# Nanobody substitutions against a Planctomycetota aminotransferase

The target was adenosylmethionine-8-amino-7-oxononanoate aminotransferase from Planctomycetota, possibly just one domain of it. The site combined a short, methionine-rich helix with neighboring strands and loops bearing hydrophobic and acidic side chains.

Target sequence: MAAKITGSVVDISPSGDLITDLTAERLVGIGHSEETKIVVDDEFETFGIYGPEHQQPEMTLIAILEDGQPLRLHLVSDSASMMLGVKKGAPVQVH

Starting nanobody (VHH) sequence: EVQLQASGGGLVQPGGSLRLSCAASGIIFSIFWMSWYRQAPGKQREVVATINTGGRTNYQDSVEGRFTISRDMAKNTVYLQMNSLKPEDTAVYFCNAHNLDNPELNYWGQGTQVTVSS

Here is the predicted structure of the unmutated complex.
């Protein structure tokens, strides 16, 4: 399945979240449904885009989009960058 | 029943070494990410080393070059070799087994105390 948009990890937050260059503006027209697939570093998949008040279980990889911030990848209650070994420059695909 | 038994902690002088072991039972070792975490008093638990299902390792910057995570698939055991220990490494160390594709498969061992006295 070909990606609808491709970005990259541009920063790592202090808590280990993968900060992307995929702004809300760049994601216009892409559905924010449970079927939206996000692939990080060509290896790690997650589905859906959540708000910051998600109720996802511990150790679940999720994508978060907050007002005024680009899409980020978050591992609930842990460090996504540390656990996954994902660094700045890693590709991020949205399907 | 899943059990992760961590051992090998102790009191050591700065610059010393310890080897932690985590024997796992009740899981298929090859499908789990294995990790070592630590928690110092009054601080949040933090991951210090991981080894994924394919054997790839990753380390917290503060321990890289000093700590080595490894595993023995035949013995269902993961290790943490800790060299050049510093007082800042003082913490309870925990092993964890996690399946990223099924987050419900997330298991913790009992902690083992590591104390590095200056």
């Amino acid at each position: 399945m070909a990606a609808k948009i491709t970005g990259s990890v541009v920063d790592i937050s202090p808590s280990g979240d993968l900060i992307t260059d995929l702004t809300a503006e760049r994601l216009v027209g892409i559905g924010h449904s449970e079927e939206t697939k996000i692939v990080v570093d060509d290896e790690f998949e997650t589905f859906g885009i959540y708000g910051p008040e998600h109720q996802q279980p511990e150790m679940t990889l999720i994508a978060i989009l907050e007002d005024g911030q680009p899409l980020r990848l978050h591992l609930v209650s842990d460090s996504a960058s540390m656990m996954l070994g994902v660094k700045k420059g890693a590709p991020v695909q949205v399907h | 029943e899943v059990q992760l038994q961590a051992s090998g902690g102790g009191l050591v002088q700065p610059g010393g070494s310890l080897r932690l072991s985590c024997a796992a039972s009740g899981i298929i070792f090859s499908i789990f990410w294995m990790s070592w975490y630590r928690q110092a008093p009054g601080k949040q638990r933090e991951v210090v080393a991981t080894i994924n299902t394919g054997g790839r390792t990753n380390y917290q910057d503060s321990v890289e070059g000093r700590f080595t995570i490894s595993r023995d698939m035949a013995k269902n055991t993961v290790y943490l070799q800790m060299n050049s220990l510093k007082p800042e490494d003082t913490a309870v160390y925990f092993c964890n087994a996690h399946n990223l594709d099924n987050p419900e498969l997330n298991y913790w061992g009992q902690g083992t105390q590591v104390t590095v006295s200056s």

All structures here were computed, so every effect on binding is a prediction rather than a measurement. Numbering runs sequentially along each chain and follows no antibody scheme.

In the starting model, binder Trp33, Val47 and Thr50 gathered around target Met83 in the helix, and framework Tyr37 hydrogen-bonded to target Asp78. CDR2 supplied a salt bridge from Arg56 to target Glu43, while CDR3 lay against target Phe44, Met59, Thr60 and Leu84. Each mutant was made from, and compared with, the best design so far, called the parent.

## The helix edge and the CDR3 face

With Asn58Tyr in CDR2, the predicted interaction was far weaker than that of the starting design. Binder Asn58 had hydrogen-bonded to the backbone of target Met82 and rested against Gly85, whereas the mutant could not be placed reliably on the target. A small amide can approach a backbone closely, and a tyrosine ring was probably too bulky to do the same.

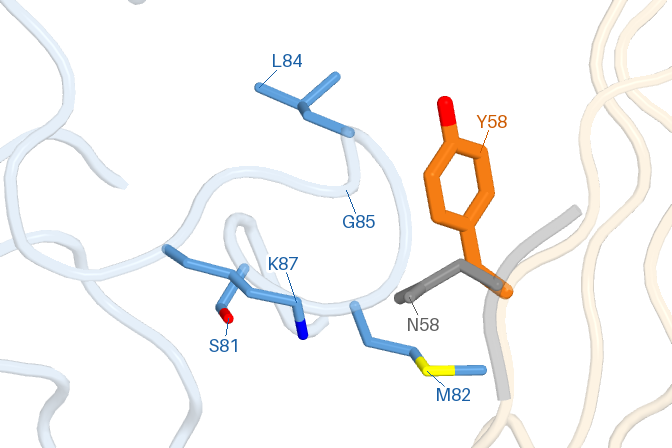
Asn58Tyr near target Met82, Gly85 and Lys87, with the old side chain in gray, the new one in orange and target residues in blue. Throughout, dashed lines are the polar contacts of just the one model drawn; only those that persist from model to model count as bonds in the text.

With His98Leu and Leu100Phe together in CDR3, the binder was predicted to bind more avidly. Leu98 gave up the histidine's hydrogen bond to the backbone of target Met59 but still packed against that residue. Phe100 kept the contact with target Leu84 and traded Phe44 for Leu61. Elsewhere, binder Arg56 gained a salt bridge to target Asp41 and a hydrogen bond to the Gly85 backbone, and binder Pro103 met Met59. Better hydrophobic packing was a plausible cause, though this mutant could not separate the two substitutions. It became the parent.

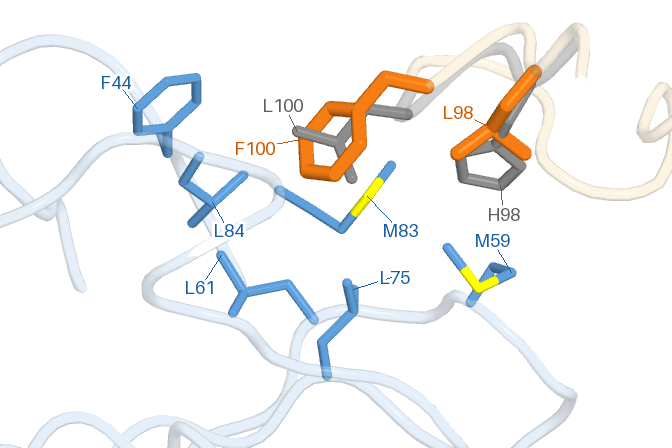
His98Leu and Leu100Phe among target Phe44, Met59, Leu61 and Leu84.

The form carrying Trp33Tyr in CDR1 and Leu98Ile in CDR3 gripped the target about as tightly as the parent in the model. Trp33 had spanned target Phe44, Met83 and Leu84, but the smaller Tyr33 reached only Met83. Ile98 stayed on target Met59. Binder Tyr37 picked up Met83, and Phe100 left Leu61 for Met59 and Leu75, while Arg56 lost its links to Asp41 and Gly85. Gains and losses may have canceled, and the parent was kept.

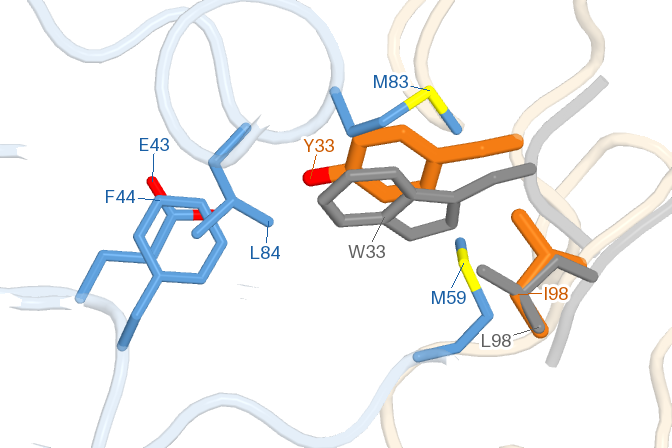
Trp33Tyr and Leu98Ile with target Phe44, Met59, Met83 and Leu84.

## The acidic patch and the methionines

Predicted binding after Arg56Lys in CDR2 was about the same. Arginine had formed salt bridges with target Asp41 and Glu43 and a hydrogen bond to the Gly85 backbone, whereas lysine only grazed Gly85. Those specific bonds apparently mattered less than they seemed to, perhaps because a positive charge near the acidic patch was enough. The parent retained Arg56.

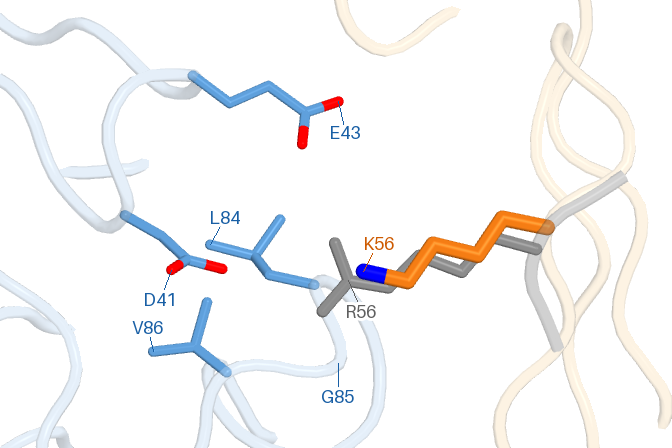
Arg56Lys beside target Asp41, Glu43 and Gly85.

Given Leu98Phe and Asn102Ala, both in CDR3, the model expected essentially unaltered binding. Phe98 packed against target Met59 as leucine had, and neither residue at binder position 102 made a lasting contact. Binder Arg56 added a hydrogen bond to the backbone of target Leu84. The ring found no new partner, which may explain why the extra bulk brought no evident benefit. Neither substitution was kept.

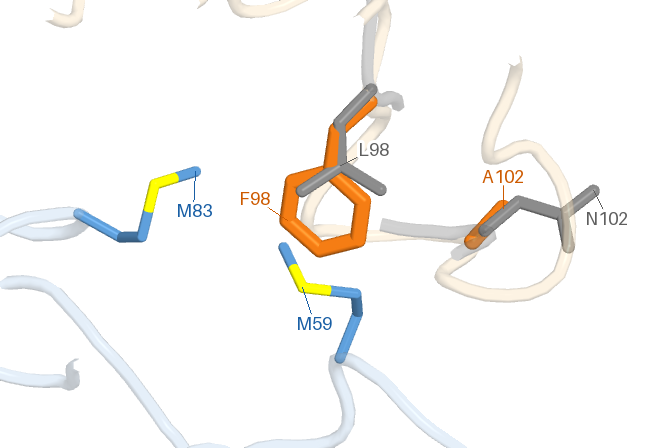
Leu98Phe and Asn102Ala, shown with target Met59 and Met83.

When Ser35Arg was applied at the end of CDR1, predicted binding fell sharply. Binder Ser35 had only brushed target Met83, yet the mutant had no dependable binding pose. A long, charged side chain probably could not fit where the nanobody closed over that methionine, so the light contact was a poor guide to the available room.

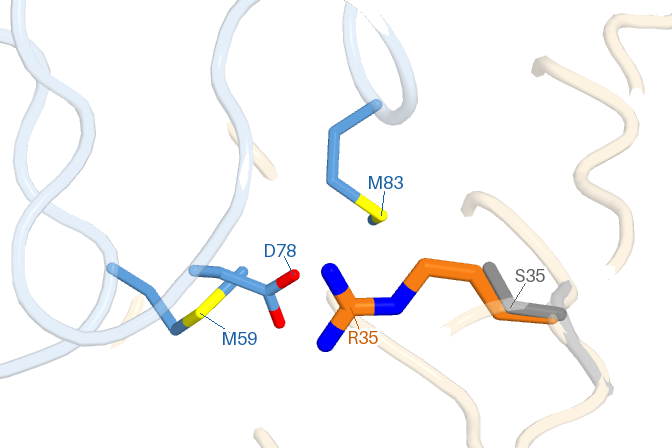
Ser35Arg laid onto the parent's pose, near target Met59, Asp78 and Met83.

## CDR2 and CDR3 on either side of the helix

The modeled interaction of the Asn58Leu and Phe100Tyr mutant lost a great deal of strength. In the parent, binder Asn58 hydrogen-bonded to target Lys87 as well as the Met82 backbone and packed on Gly85, while Phe100 lay against target Leu61 and Leu84. The mutant yielded no trustworthy pose. Leucine cannot make the amide's hydrogen bonds, and tyrosine would bring a hydroxyl into a greasy patch, so either could have been responsible.

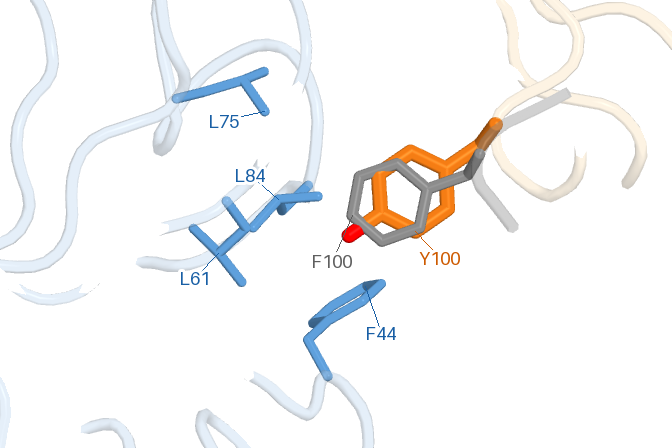
Phe100Tyr among target Phe44, Leu61, Leu75 and Leu84.

With Thr50Tyr and Asn58Tyr in CDR2, the binder was expected to bind far less avidly. Binder Thr50 had packed against target Met83, close to where Asn58 met the end of the helix, and with both rings present the model found no convincing arrangement. Crowding was a reasonable guess. However, Asn58Tyr alone had already been very damaging in the starting design, so this said little about position 50.

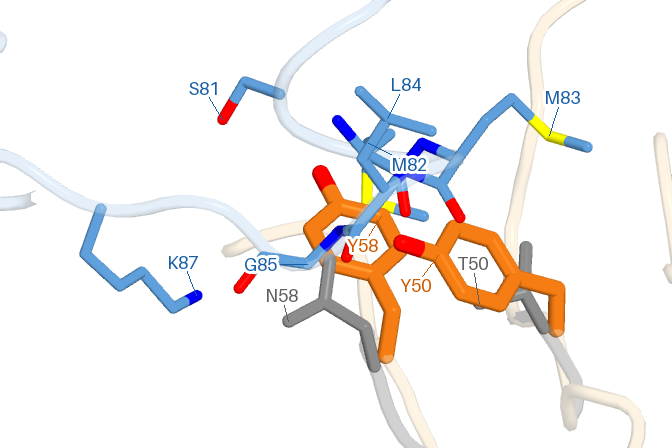
Thr50Tyr and Asn58Tyr laid onto the parent's pose, near target Met82, Met83, Gly85 and Lys87.

The form with Arg56Phe in CDR2 and Pro103Ser in CDR3 had a looser predicted grip. Phe56 made no steady contact, giving up arginine's bonds to target Asp41, Glu43 and Gly85. Ser103 kept proline's packing on target Met59 and added a hydrogen bond to Thr60. Since lysine had been tolerated at position 56, losing the positive charge may have hurt, but so might removing a proline that stiffened the loop.

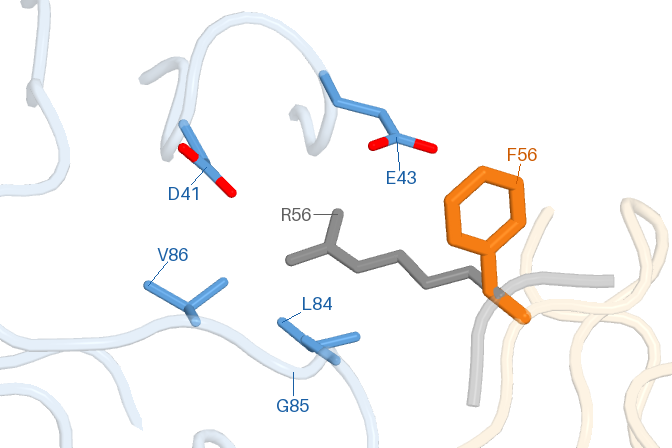
Arg56Phe beside target Asp41, Glu43 and Gly85.

## CDR3 along the target's strands

Computed binding after Leu98Asn and Asn106Ser, both in CDR3, was much weaker. Binder Leu98 had packed against target Met59 and Asn106 had lightly touched it, but the mutant could not be positioned with confidence. A short, polar asparagine would cover methionine poorly compared with the larger or more hydrophobic residues tried at position 98. A contribution from Ser106 could not be excluded.

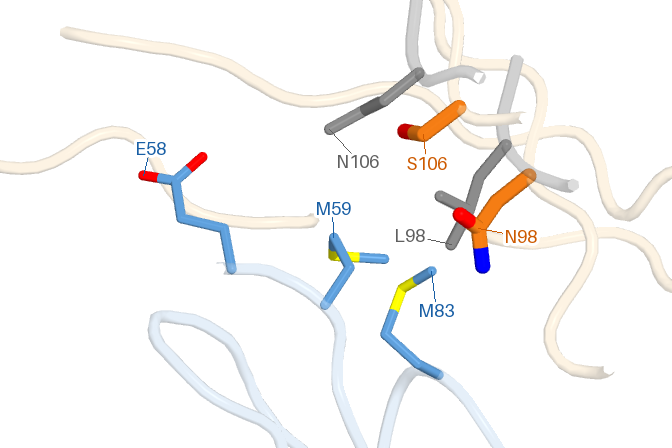
Leu98Asn and Asn106Ser near target Glu58, Met59 and Met83.

Given Arg56Lys and Phe100Leu, the model expected diminished binding. Lys56 held none of arginine's contacts with target Asp41, Glu43 and Gly85, and Leu100 kept target Leu84 but no longer reached Leu61. Arg56Lys alone had been roughly neutral, which pointed toward the loss of the ring at position 100, although the two changes may have compounded each other.

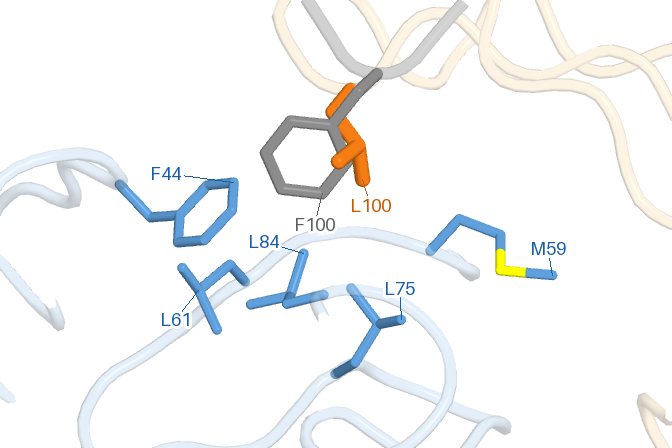
Phe100Leu with target Phe44, Leu61 and Leu84.

When Asn106Gln was introduced in CDR3, predicted binding went down. The longer amide swapped a glancing contact with target Met59 for a hydrogen bond to Glu58, but binder Phe100 lost target Leu61. Reaching the new partner may have shifted the loop, and a hydrogen bond that competes with water can be poor payment for lost hydrophobic packing.

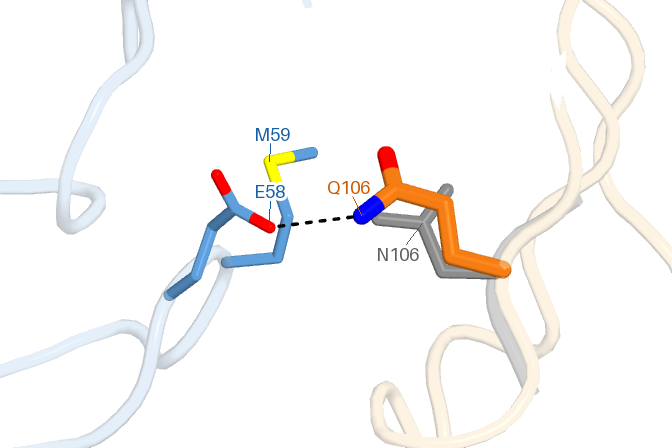
Asn106Gln beside target Glu58 and Met59.

## CDR1, CDR2 and CDR3 around the hydrophobic center

With Ser35Ala, the computed interaction was far weaker than the parent's. The faint contact between binder position 35 and target Met83 disappeared, which hardly explained so large a drop. Both a much larger and a slightly smaller residue had now fared badly here. Serine's compact size and hydroxyl may together have supported the nanobody's own binding surface.

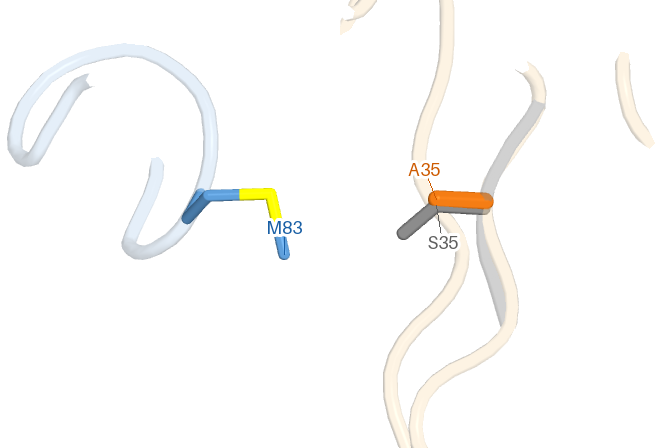
Ser35Ala next to target Met83.

With Phe100Ile, the binder was predicted to bind less avidly. Like leucine, isoleucine touched target Leu84 but missed Leu61, and binder Arg56 also lost its salt bridge to target Asp41. This single substitution suggested that hydrophobicity alone was insufficient at position 100, and that phenylalanine's reach and flat face suited the patch better.

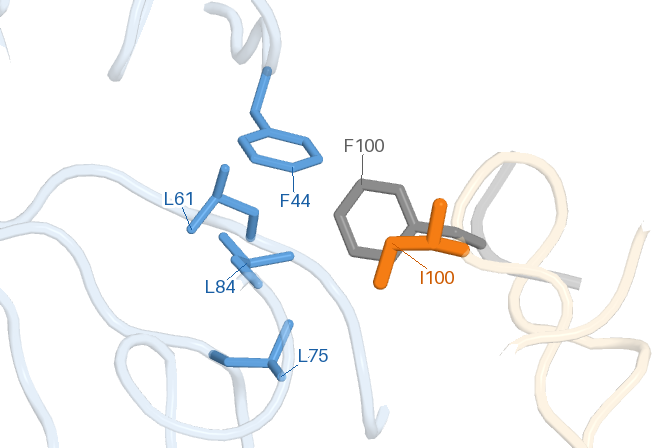
Phe100Ile among target Phe44, Leu61, Leu75 and Leu84.

The form with Ile28Asp in CDR1 and Thr53Ser in CDR2 gripped the target more tightly in the model. Neither position made a steady target contact before or after, so the contacts did not explain the gain. An indirect effect on loop shape was possible, but neither substitution was tested alone. Both were carried forward in the new parent.

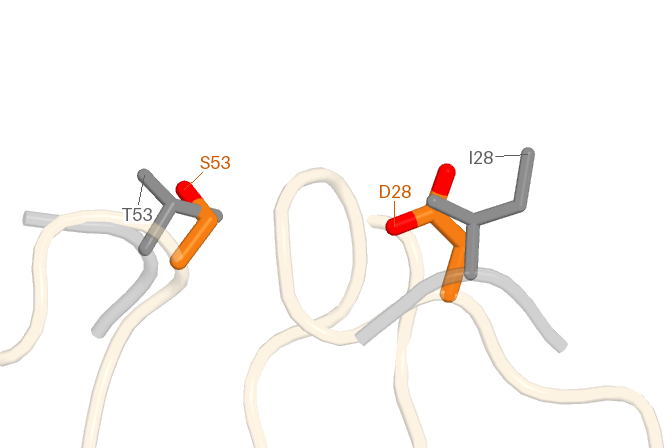
Ile28Asp and Thr53Ser, with no target residue close enough to be drawn.

Predicted binding after Leu98Tyr in CDR3 was much stronger. Leucine had packed only against target Met59, whereas tyrosine packed against both Met59 and Met83 and hydrogen-bonded to the Met59 backbone. Binder Arg56 also gained contact with target Phe44, while Phe100 lost Leu84. Tyrosine seemed to combine the hydrogen bonding of the original histidine with broader coverage of the methionines. Phenylalanine had shown no such gain, albeit alongside Asn102Ala in an earlier parent, which suggested that the hydroxyl mattered. This substitution was kept.

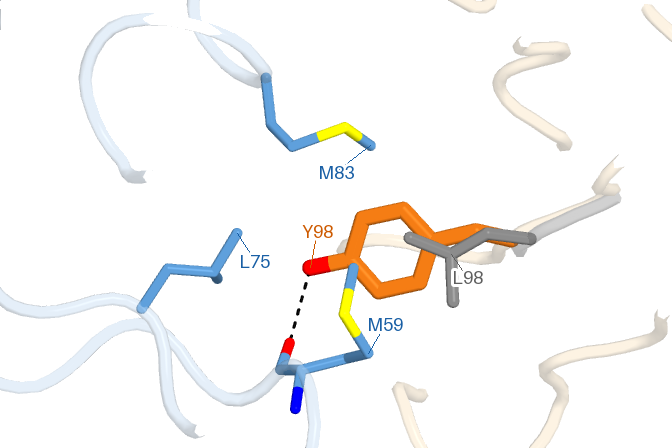
Leu98Tyr with target Met59, Leu75 and Met83.

## The whole interface

The best design overall carried Ile28Asp, Thr53Ser, His98Tyr and Leu100Phe relative to the start. It was predicted to bind far better than the starting nanobody, with a confidently modeled interface.

Final sequence: EVQLQASGGGLVQPGGSLRLSCAASGIDFSIFWMSWYRQAPGKQREVVATINSGGRTNYQDSVEGRFTISRDMAKNTVYLQMNSLKPEDTAVYFCNAYNFDNPELNYWGQGTQVTVSS

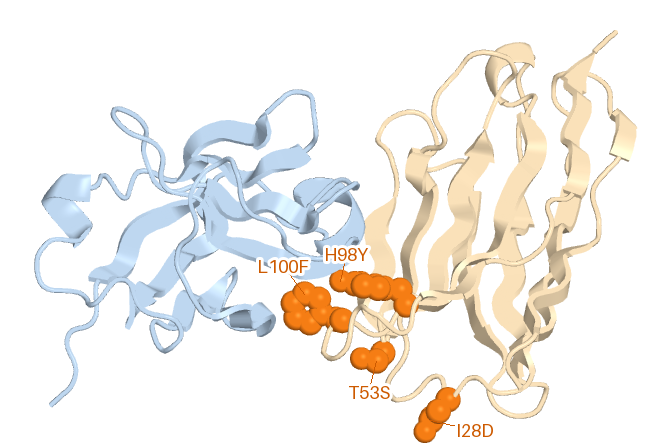
The final complex, with the target in pale blue, the binder in pale orange and side chains that differ from the start as orange spheres.

The predictions favored a binder that covered the target's hydrophobic center with well-fitted aromatic residues. Binder position 98 did best as tyrosine, bridging target Met59 and Met83 with a backbone hydrogen bond as well. Position 100 favored phenylalanine, which ended up against target Phe44 and Leu61. Binder Trp33, Val47 and Pro103 completed the packing, although tyrosine at 33 was tolerated alongside Leu98Ile.

Around that center, the models favored a small amide, Asn58, at the backbone of target Met82, and serine at binder position 35. Arginine or lysine suited position 56 near target Asp41 and Glu43, though the evidence that the charge was required was indirect. Binder Tyr37 and Asn52 supplied hydrogen bonds to target Asp78 and Glu43, respectively, but were never varied. Asp28 and Ser53 were favored as a pair, for reasons that remained unclear.

The predictions argued against replacing Ser35 or Asn58, shrinking Phe100 to an aliphatic residue, or lengthening Asn106 to glutamine. A short polar residue at 98 and tyrosine at 50 or 100 were also suspect, but appeared only in double mutants.